# Nanobody design against a DUF1330 domain-containing protein

The target is a DUF1330 domain-containing protein from Bradyrhizobium jicamae.

Target sequence: MPKGYFLSEVDVANTEAYEAYRTRVLPTVEKFGGRFLVRGGQPQAIEGGGFANRVIVIEFDSPEQVMAWYNCSEYQAIVPIRHANAITRAACLIGA

Starting nanobody, numbered sequentially along the chain: QVQLQESGGGLVQPGGSLRLSCAASGSTSNINGMGWYRQVPGKERELVATILRDGRTKFADSARGRFTISRGNAKNTVYLQMNNLKPEDTAVYYCWSFSLSGGGEITWGQGTQVTVSS

In silico complex, binder last:
């Protein structure tokens, strides 16, 4: 059964304000059995360019579990904090 | 504590336009971002547009090219200009804000109905 991954590129607009999201998101991830594999990552471009200043990778037991977490009421209650303080794009990935 | 007041919703024909307003009052000095979500009954609330304190904006794919978001002079009012409206834009539109007060607070408005009907 392949793992699921939440991949997010985050361009933080206000570090202090974004911290309110960072401290609140961790319990929601843990409740769904997720773990951070990359939390920021300090991306250094090799080719292509245009990378955000933070990359997040969270591993879950399945792609379905990624979506269950993302759509859960606890996470959805805090996602506006991320939307107010960062420009993001995110995807659910199927592991190998 | 921040309070949000939406206005500007209503009934419009396909292809029409509406302008939604959201005015914030109360402890507004630490508002860091504002924006709009929408919700169709029976579905989850989804982002429509956001405007950050530094002026950058983001839109849902369904809104790109048709909607714009802007701030009023006092920075405590946000406008959503909605052009070329389609039936699938029918929803309750909620203003929201994020304030740094008290370690970070989200405030939601009461919602304003937008109905696009032939």
């Amino acid at each position: 059964m392949p793992k699921g991954y939440f991949l997010s590129e985050v361009d933080v607009a206000n570090t202090e304000a974004y911290e309110a999201y960072r401290t609140r998101v961790l319990p929601t991830v843990e409740k769904f059995g997720g773990r951070f594999l990359v939390r920021g990552g300090q991306p250094q471009a090799i080719e292509g360019g245009g990378f955000a200043n933070r990359v997040i990778v969270i591993e879950f037991d399945s792609p379905e579990q990624v979506m269950a977490w993302y759509n859960c009421s606890e996470y959805q209650a805090i996602v506006p904090i991320r939307h107010a303080n960062a420009i993001t794009r995110a995807a659910c990935l199927i592991g190998a | 504590q921040v309070q949000l007041q939406e206005s500007g919703g209503g009934l419009v024909q396909p292809g029409g336009s509406l302008r939604l307003s959201c005015a914030a009052s109360g402890s507004t000095s630490n508002i860091n971002g504002m924006g709009w979500y929408r919700q169709v009954p029976g579905k989850e609330r989804e982002l429509v547009a956001t405007i950050l304190r530094d002026g950058r904006t983001k839109f849902a794919d369904s809104a790109r090219g048709r909607f714009t978001i802007s701030r009023g002079n006092a920075k405590n009012t946000v406008y959503l200009q909605m052009n070329n409206l389609k039936p699938e834009d029918t929803a309750v539109y909620y203003c929201w804000s994020f304030s740094l007060s008290g370690g970070g607070e989200i405030t939601w408005g009461q919602g304003t109905q937008v109905t696009v009907s032939s």

All structures and binding outcomes here come from computation, not experiment.

## Mutant 1: L52H

The binder's L52, in CDR2, lies against target A84, N85, A86 and I87. With histidine there, predicted binding is reduced, and the starting design remains the incumbent. No reliable pose emerges; a polar ring probably suits this largely nonpolar patch less well than leucine.

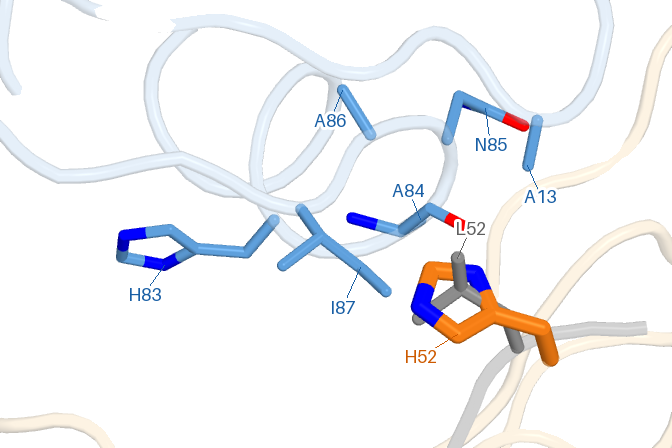
L52H near target A84 to I87, with the old side chain gray, the new one orange and target residues blue. Dashes in these pictures mark polar contacts in a single prediction; the discussion ignores those that don't recur across predictions.

## Mutant 2: F98M+I106V

In CDR3, F98 covers target A17, A20, I81, A84 and N85, while I106 meets target P80 and I81. The mutant is a poorer predicted binder and is dropped. Its placement is uncertain. Both edits shrink hydrophobic side chains, so either might loosen the packing around target I81.

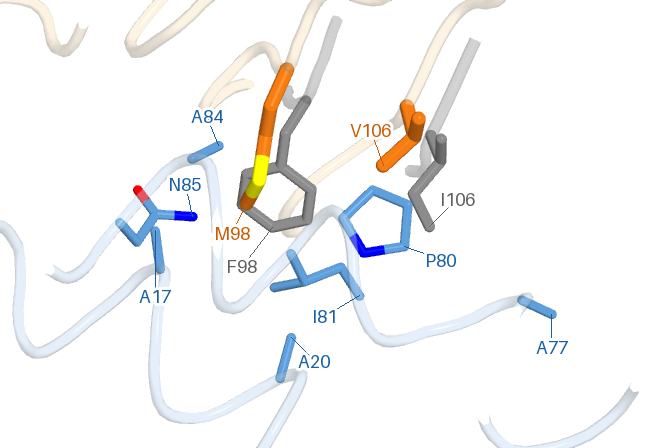
F98M+I106V with target A17, A20, P80, I81 and A84.

## Mutant 3: K58Q+F98Y

K58 in CDR2 hydrogen-bonds to the backbone of target T88, and F98 spans the patch around target I81. Predicted affinity increases greatly, making this the incumbent.

Q58 hydrogen-bonds to the backbone of target H83, A86 and T88 and rests against I87. Y98 keeps target I81, A84 and N85 but leaves A17 and A20. The binder also loses hydrogen bonds from T50 to target H83 and from G103 and G104 to target R24. Glutamine's amide can both donate and accept hydrogen bonds, which plausibly suits exposed backbone, but neither edit is tested alone.

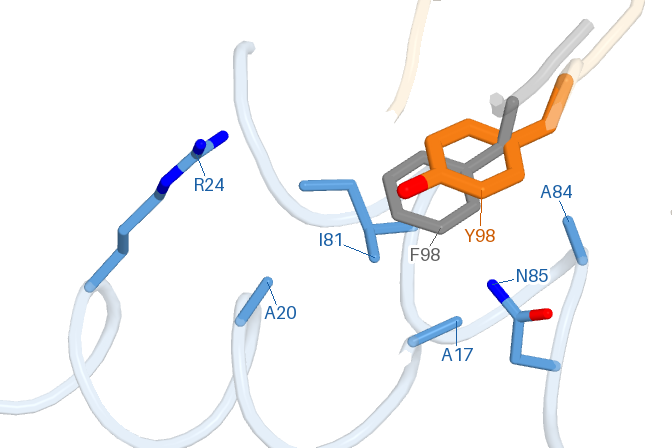
F98Y with target A17, A20, R24, I81, A84 and N85.

## Mutant 4: T50M+Q58E

T50 in CDR2 touches target H83, and Q58 bonds to the target backbone beside it. The pair underperforms badly in silico and is discarded. The complex cannot be modelled with confidence. Glutamate cannot donate hydrogen bonds to backbone carbonyls, and methionine may crowd target H83; either could be responsible.

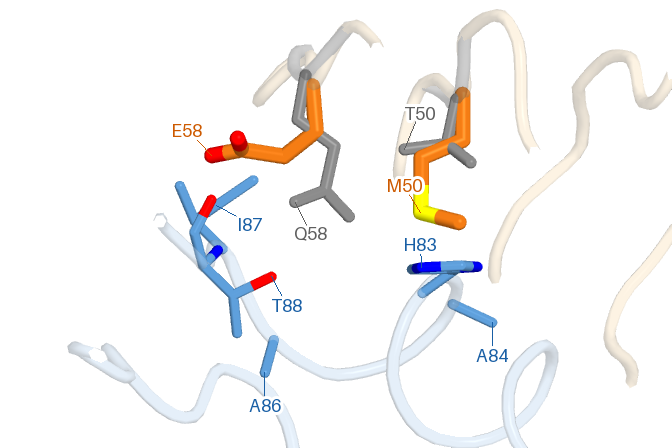
T50M+Q58E laid onto the incumbent's pose, near target H83, A86, I87 and T88.

## Mutant 5: G33A+L52I

G33 in CDR1 only grazes target A84, while L52 now contacts target A84 and I87. This mutant is a better predicted binder, and both edits are carried forward.

A33 sits against target A84, I52 keeps leucine's partners, and the binder's N32 gains a hydrogen bond to the A84 backbone. Binder T50 eases off target H83, and Y98 off target N85. A snugger fit around A84 may explain the gain, though the two edits cannot be separated.

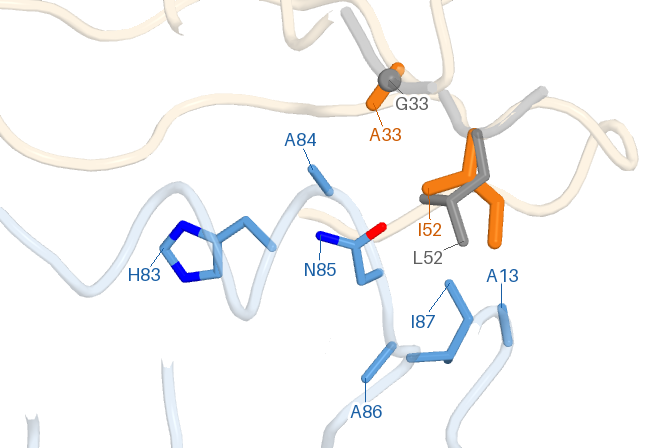
G33A+L52I with target H83, A84, N85, A86 and I87.

## Mutant 6: W96A

W96, at the base of CDR3, presses on target P80, H83 and A84. Predicted binding is improved with alanine, and the mutant becomes the incumbent. A96 makes no lasting contact with the target, so the contacts do not explain the gain. The bulky indole may have kept neighboring residues from settling against the target helix.

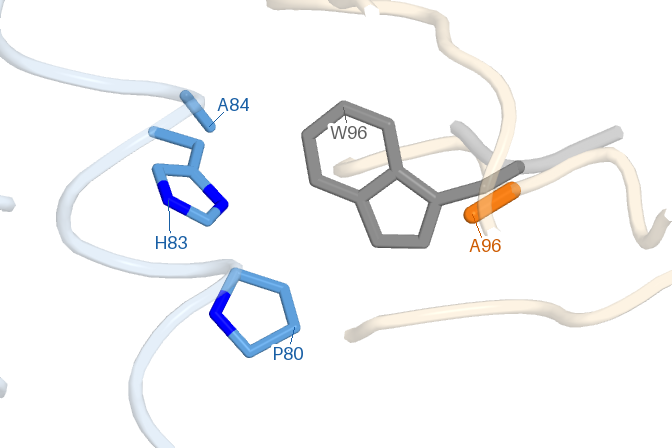
W96A with target P80, H83 and A84.

## Mutant 7: R56T

R56 in CDR2 leans on target I87; its salt bridge to target D11 in the starting design is absent from the incumbent. Predicted affinity is much lower with threonine, so arginine stays. The mutant has no dependable pose. Threonine may lack the reach, or the positive charge near D11, that this site favors.

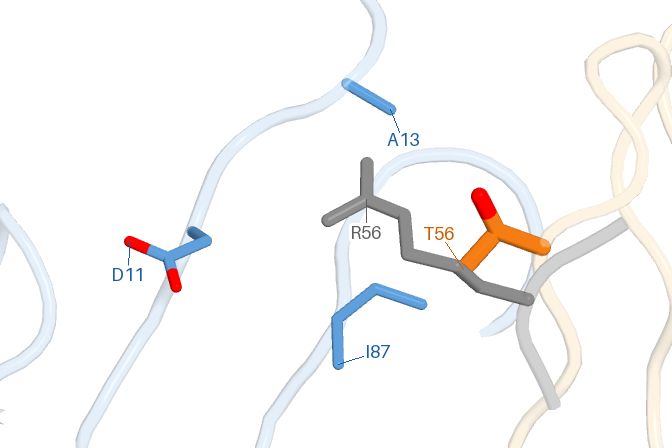
R56T with target D11, A13 and I87.

## Mutant 8: N32D

N32 in CDR1 hydrogen-bonds to target N85 and the backbone of target A84. Predicted binding is essentially unchanged, and the incumbent stands.

D32 has no stable contact, and Q58 stops packing against target H83. Meanwhile, binder Y98 picks up target A17 and N85, and L100 reaches target E16. These gains may offset the losses, or the N32 bonds may contribute little.

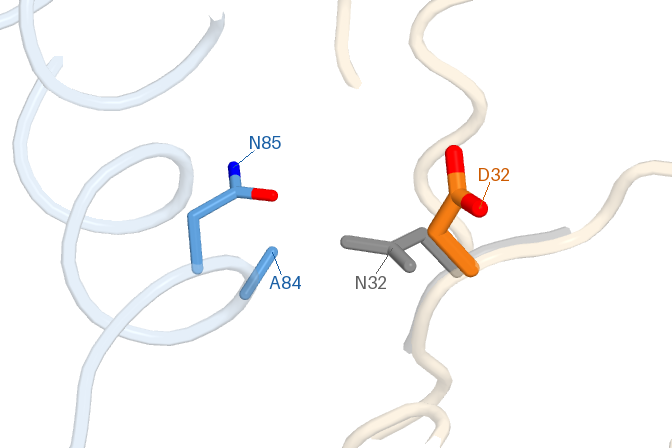
N32D with target A84 and N85.

## Mutant 9: I52F+Y98R

The binder's I52 contacts target A84 and I87, and Y98 contacts target I81 and A84. Predicted affinity decreases sharply, and neither edit is kept. No convincing pose is found. Phenylalanine may be too large for position 52, and arginine brings charge to a nonpolar patch, but their effects are not separated.

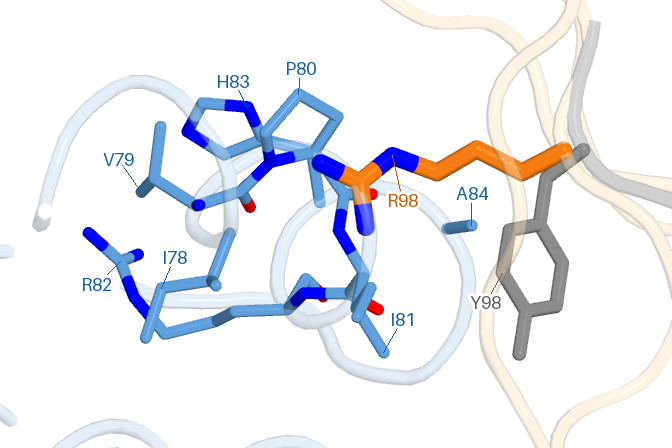
Y98R laid onto the incumbent's pose, beside target I78 to A84.

## Mutant 10: Q58Y+I106W

Q58 bonds to the backbone of target H83, A86 and T88, while I106 rests on target P80. The result is a far poorer predicted binder, leaving the incumbent in place. Its binding mode is unresolved. Tyrosine is unlikely to reproduce the amide's hydrogen bonds, and tryptophan may overfill the space by P80.

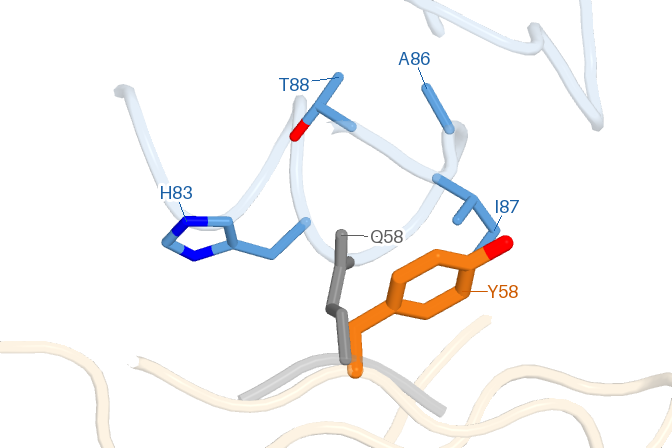
Q58Y laid onto the incumbent's pose, near target H83, A86, I87 and T88.

## Mutant 11: N32W

This edit replaces the small amide that bonds to target A84 and N85 with an indole. Predicted binding is strongly reduced, so N32 stays.

W32 retains hydrogen bonds to both residues and adds packing against target A13 and N14. Binder Y98 regains target N85, while Q58 loses its packing against target H83. The harmless N32D causes those shifts too, so the contacts do not account for the drop. The ring's bulk may strain the fit.

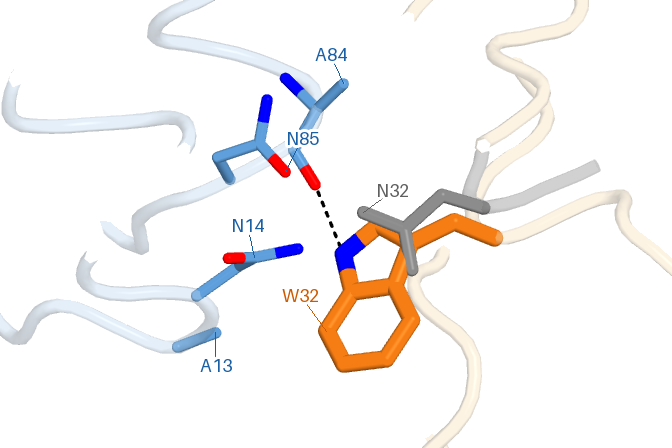
N32W with target A13, N14, A84 and N85.

## Mutant 12: N32Q+R56G

In the incumbent, N32 bonds to target A84 and N85, and R56 lies along target I87. Predicted affinity is lower for the pair, which is set aside. Q32 merely brushes target N14, A84 and N85, and G56 scarcely reaches I87. Since N32D loses its bonds without penalty, the longer glutamine or the missing arginine may matter more than the lost bonds.

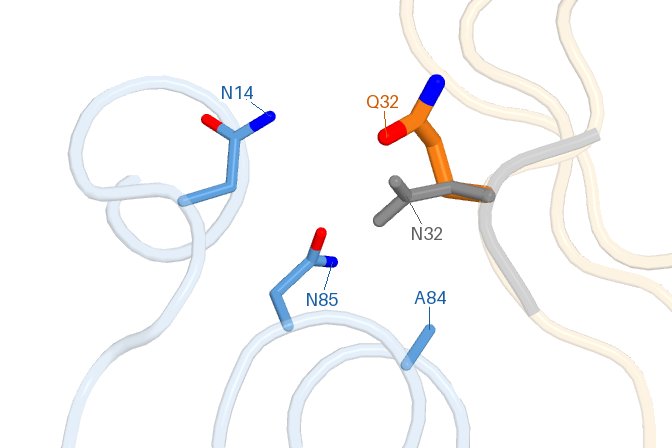
N32Q with target N14, A84 and N85.

## Mutant 13: R56L

Leucine replaces the arginine lying against target I87. The mutant underperforms by a wide margin in silico and is not retained.

L56 still contacts I87, and the shifts elsewhere, Y98 onto target N85 and Q58 off target H83, also occur with N32D. Packing on I87 thus seems insufficient. Every replacement of R56 removes positive charge near target D11, a possible common cause, though it does not explain why the glycine-containing mutant suffers less.

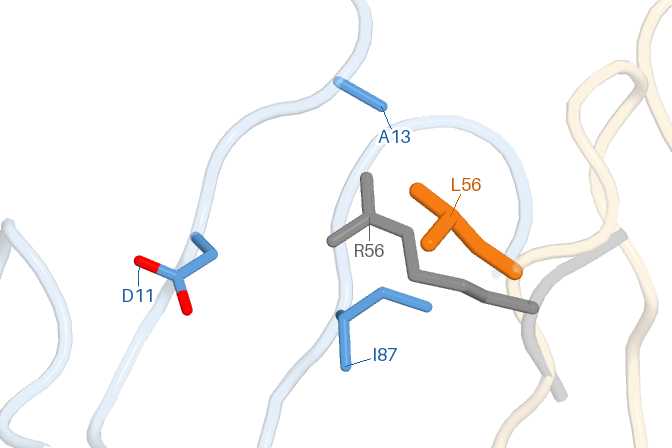
R56L with target D11, A13 and I87.

## Mutant 14: T50G+Q58R

T50 now only skims target H83, whereas Q58 bonds to the target backbone and packs against H83 and I87. Predicted affinity falls steeply, and the incumbent is kept. The pose is too uncertain to interpret. Arginine is long and its side chain only donates hydrogen bonds, so it may fit poorly, although glycine could also loosen the binder's strand.

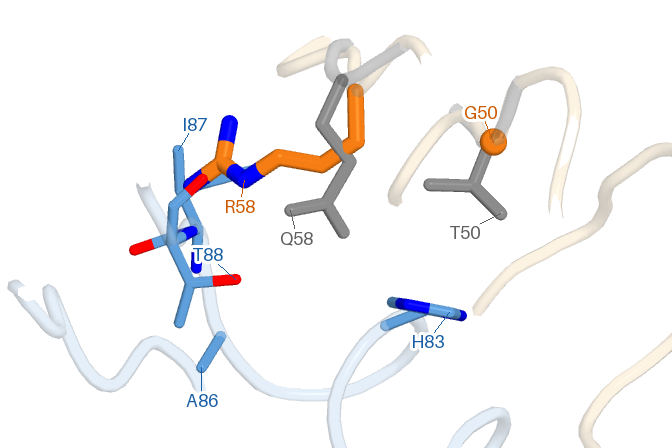
T50G+Q58R laid onto the incumbent's pose, near target H83, A86, I87 and T88.

## Mutant 15: Q58Y+L100F

Q58 holds the target backbone at H83, A86 and T88, while L100 in CDR3 lightly touches target N14 and A17. This is a much poorer predicted binder and is rejected. No trustworthy pose results. Q58Y is shared with mutant 10, making the lost amide the likelier cause, although both mutants carry a second edit.

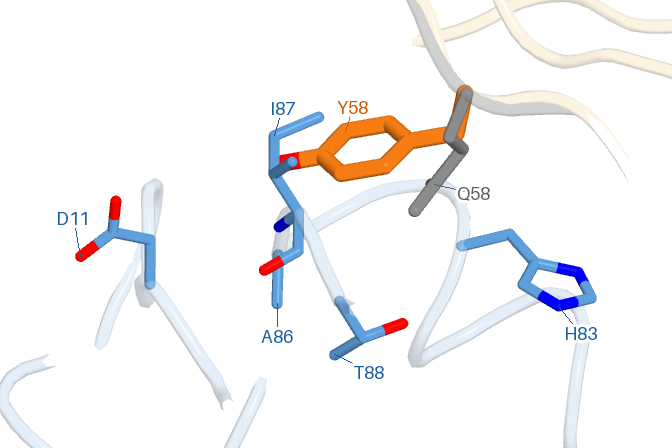
Q58Y laid onto the incumbent's pose, near target D11, H83, A86, I87 and T88.

## Mutant 16: N32Y

Tyrosine takes the place of the asparagine bonded to target A84 and N85. Predicted binding is greatly reduced, and the incumbent remains. The model cannot place the mutant reliably. Alongside N32W and N32D, this suggests that size matters more than hydrogen bonding at position 32.

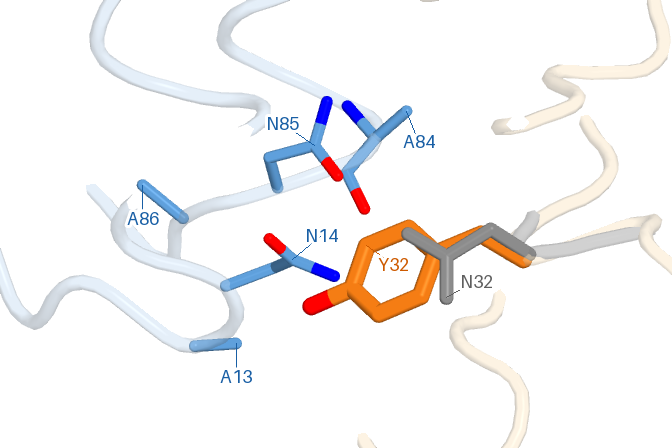
N32Y laid onto the incumbent's pose, near target A13, N14, A84 and N85.

## Mutant 17: A33G+Y98F

A33 sits against target A84, and Y98 against target I81 and A84; both edits restore starting residues. Predicted affinity is about the same, so the incumbent is retained.

G33 barely reaches target A84, and N32 loses its bond to that backbone. F98 adds target N85, T50 again bonds to and packs against target H83, and L100 meets target A17. Neither the A33 methyl nor the Y98 hydroxyl appears essential, though opposing effects could cancel.

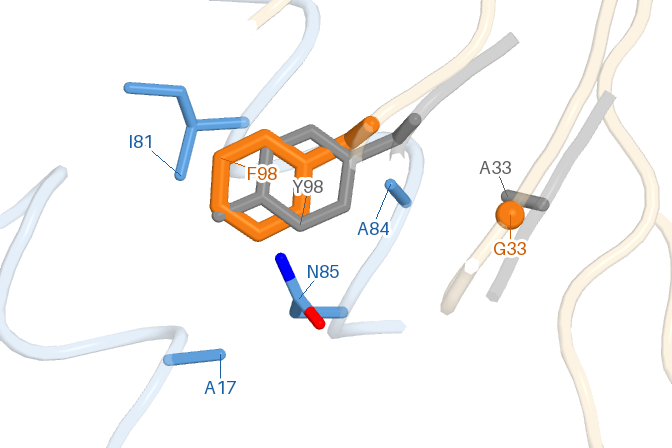
A33G+Y98F with target A17, I81, A84 and N85.

## Final design

The best design is mutant 6, carrying G33A+L52I+K58Q+W96A+F98Y. It is a far better predicted binder than the start, with a confidently modelled interface.

Final sequence: QVQLQESGGGLVQPGGSLRLSCAASGSTSNINAMGWYRQVPGKERELVATIIRDGRTQFADSARGRFTISRGNAKNTVYLQMNNLKPEDTAVYYCASYSLSGGGEITWGQGTQVTVSS

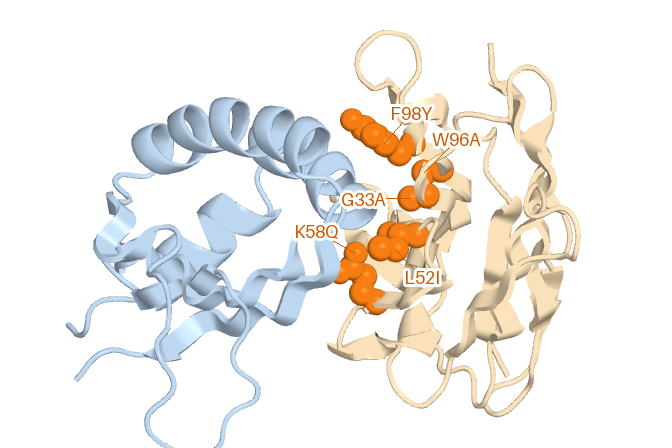
The final complex, with the target pale blue, the binder pale orange and side chains that differ from the start as orange spheres.

## What the target wants

The predictions favor a binder that covers the target's P80 to T88 stretch, from helix into strand. Binder position 58 appears to suit glutamine, whose amide bonds to the backbone of target H83, A86 and T88. Arginine is favored at 56, beside target I87, and a mid-sized aliphatic residue such as isoleucine at 52, against target A84 and I87.

Position 98 accepts tyrosine or phenylalanine over target I81 and A84. Small residues suit the nearby positions: asparagine or aspartate at 32, alanine or glycine at 33, and alanine at 96. Binder Y37 and L47 meet target H83, and Y37, I106 and W108 cover target P80; of these, only I106 is varied, and never alone.

The predictions disfavor large aromatics at 32, histidine at 52, tryptophan at 96 and loss of R56. Charged or aromatic residues at 58, phenylalanine at 52, and methionine or arginine at 98 also fare poorly, though only paired edits test them. Extra contacts alone do not ensure better predicted binding.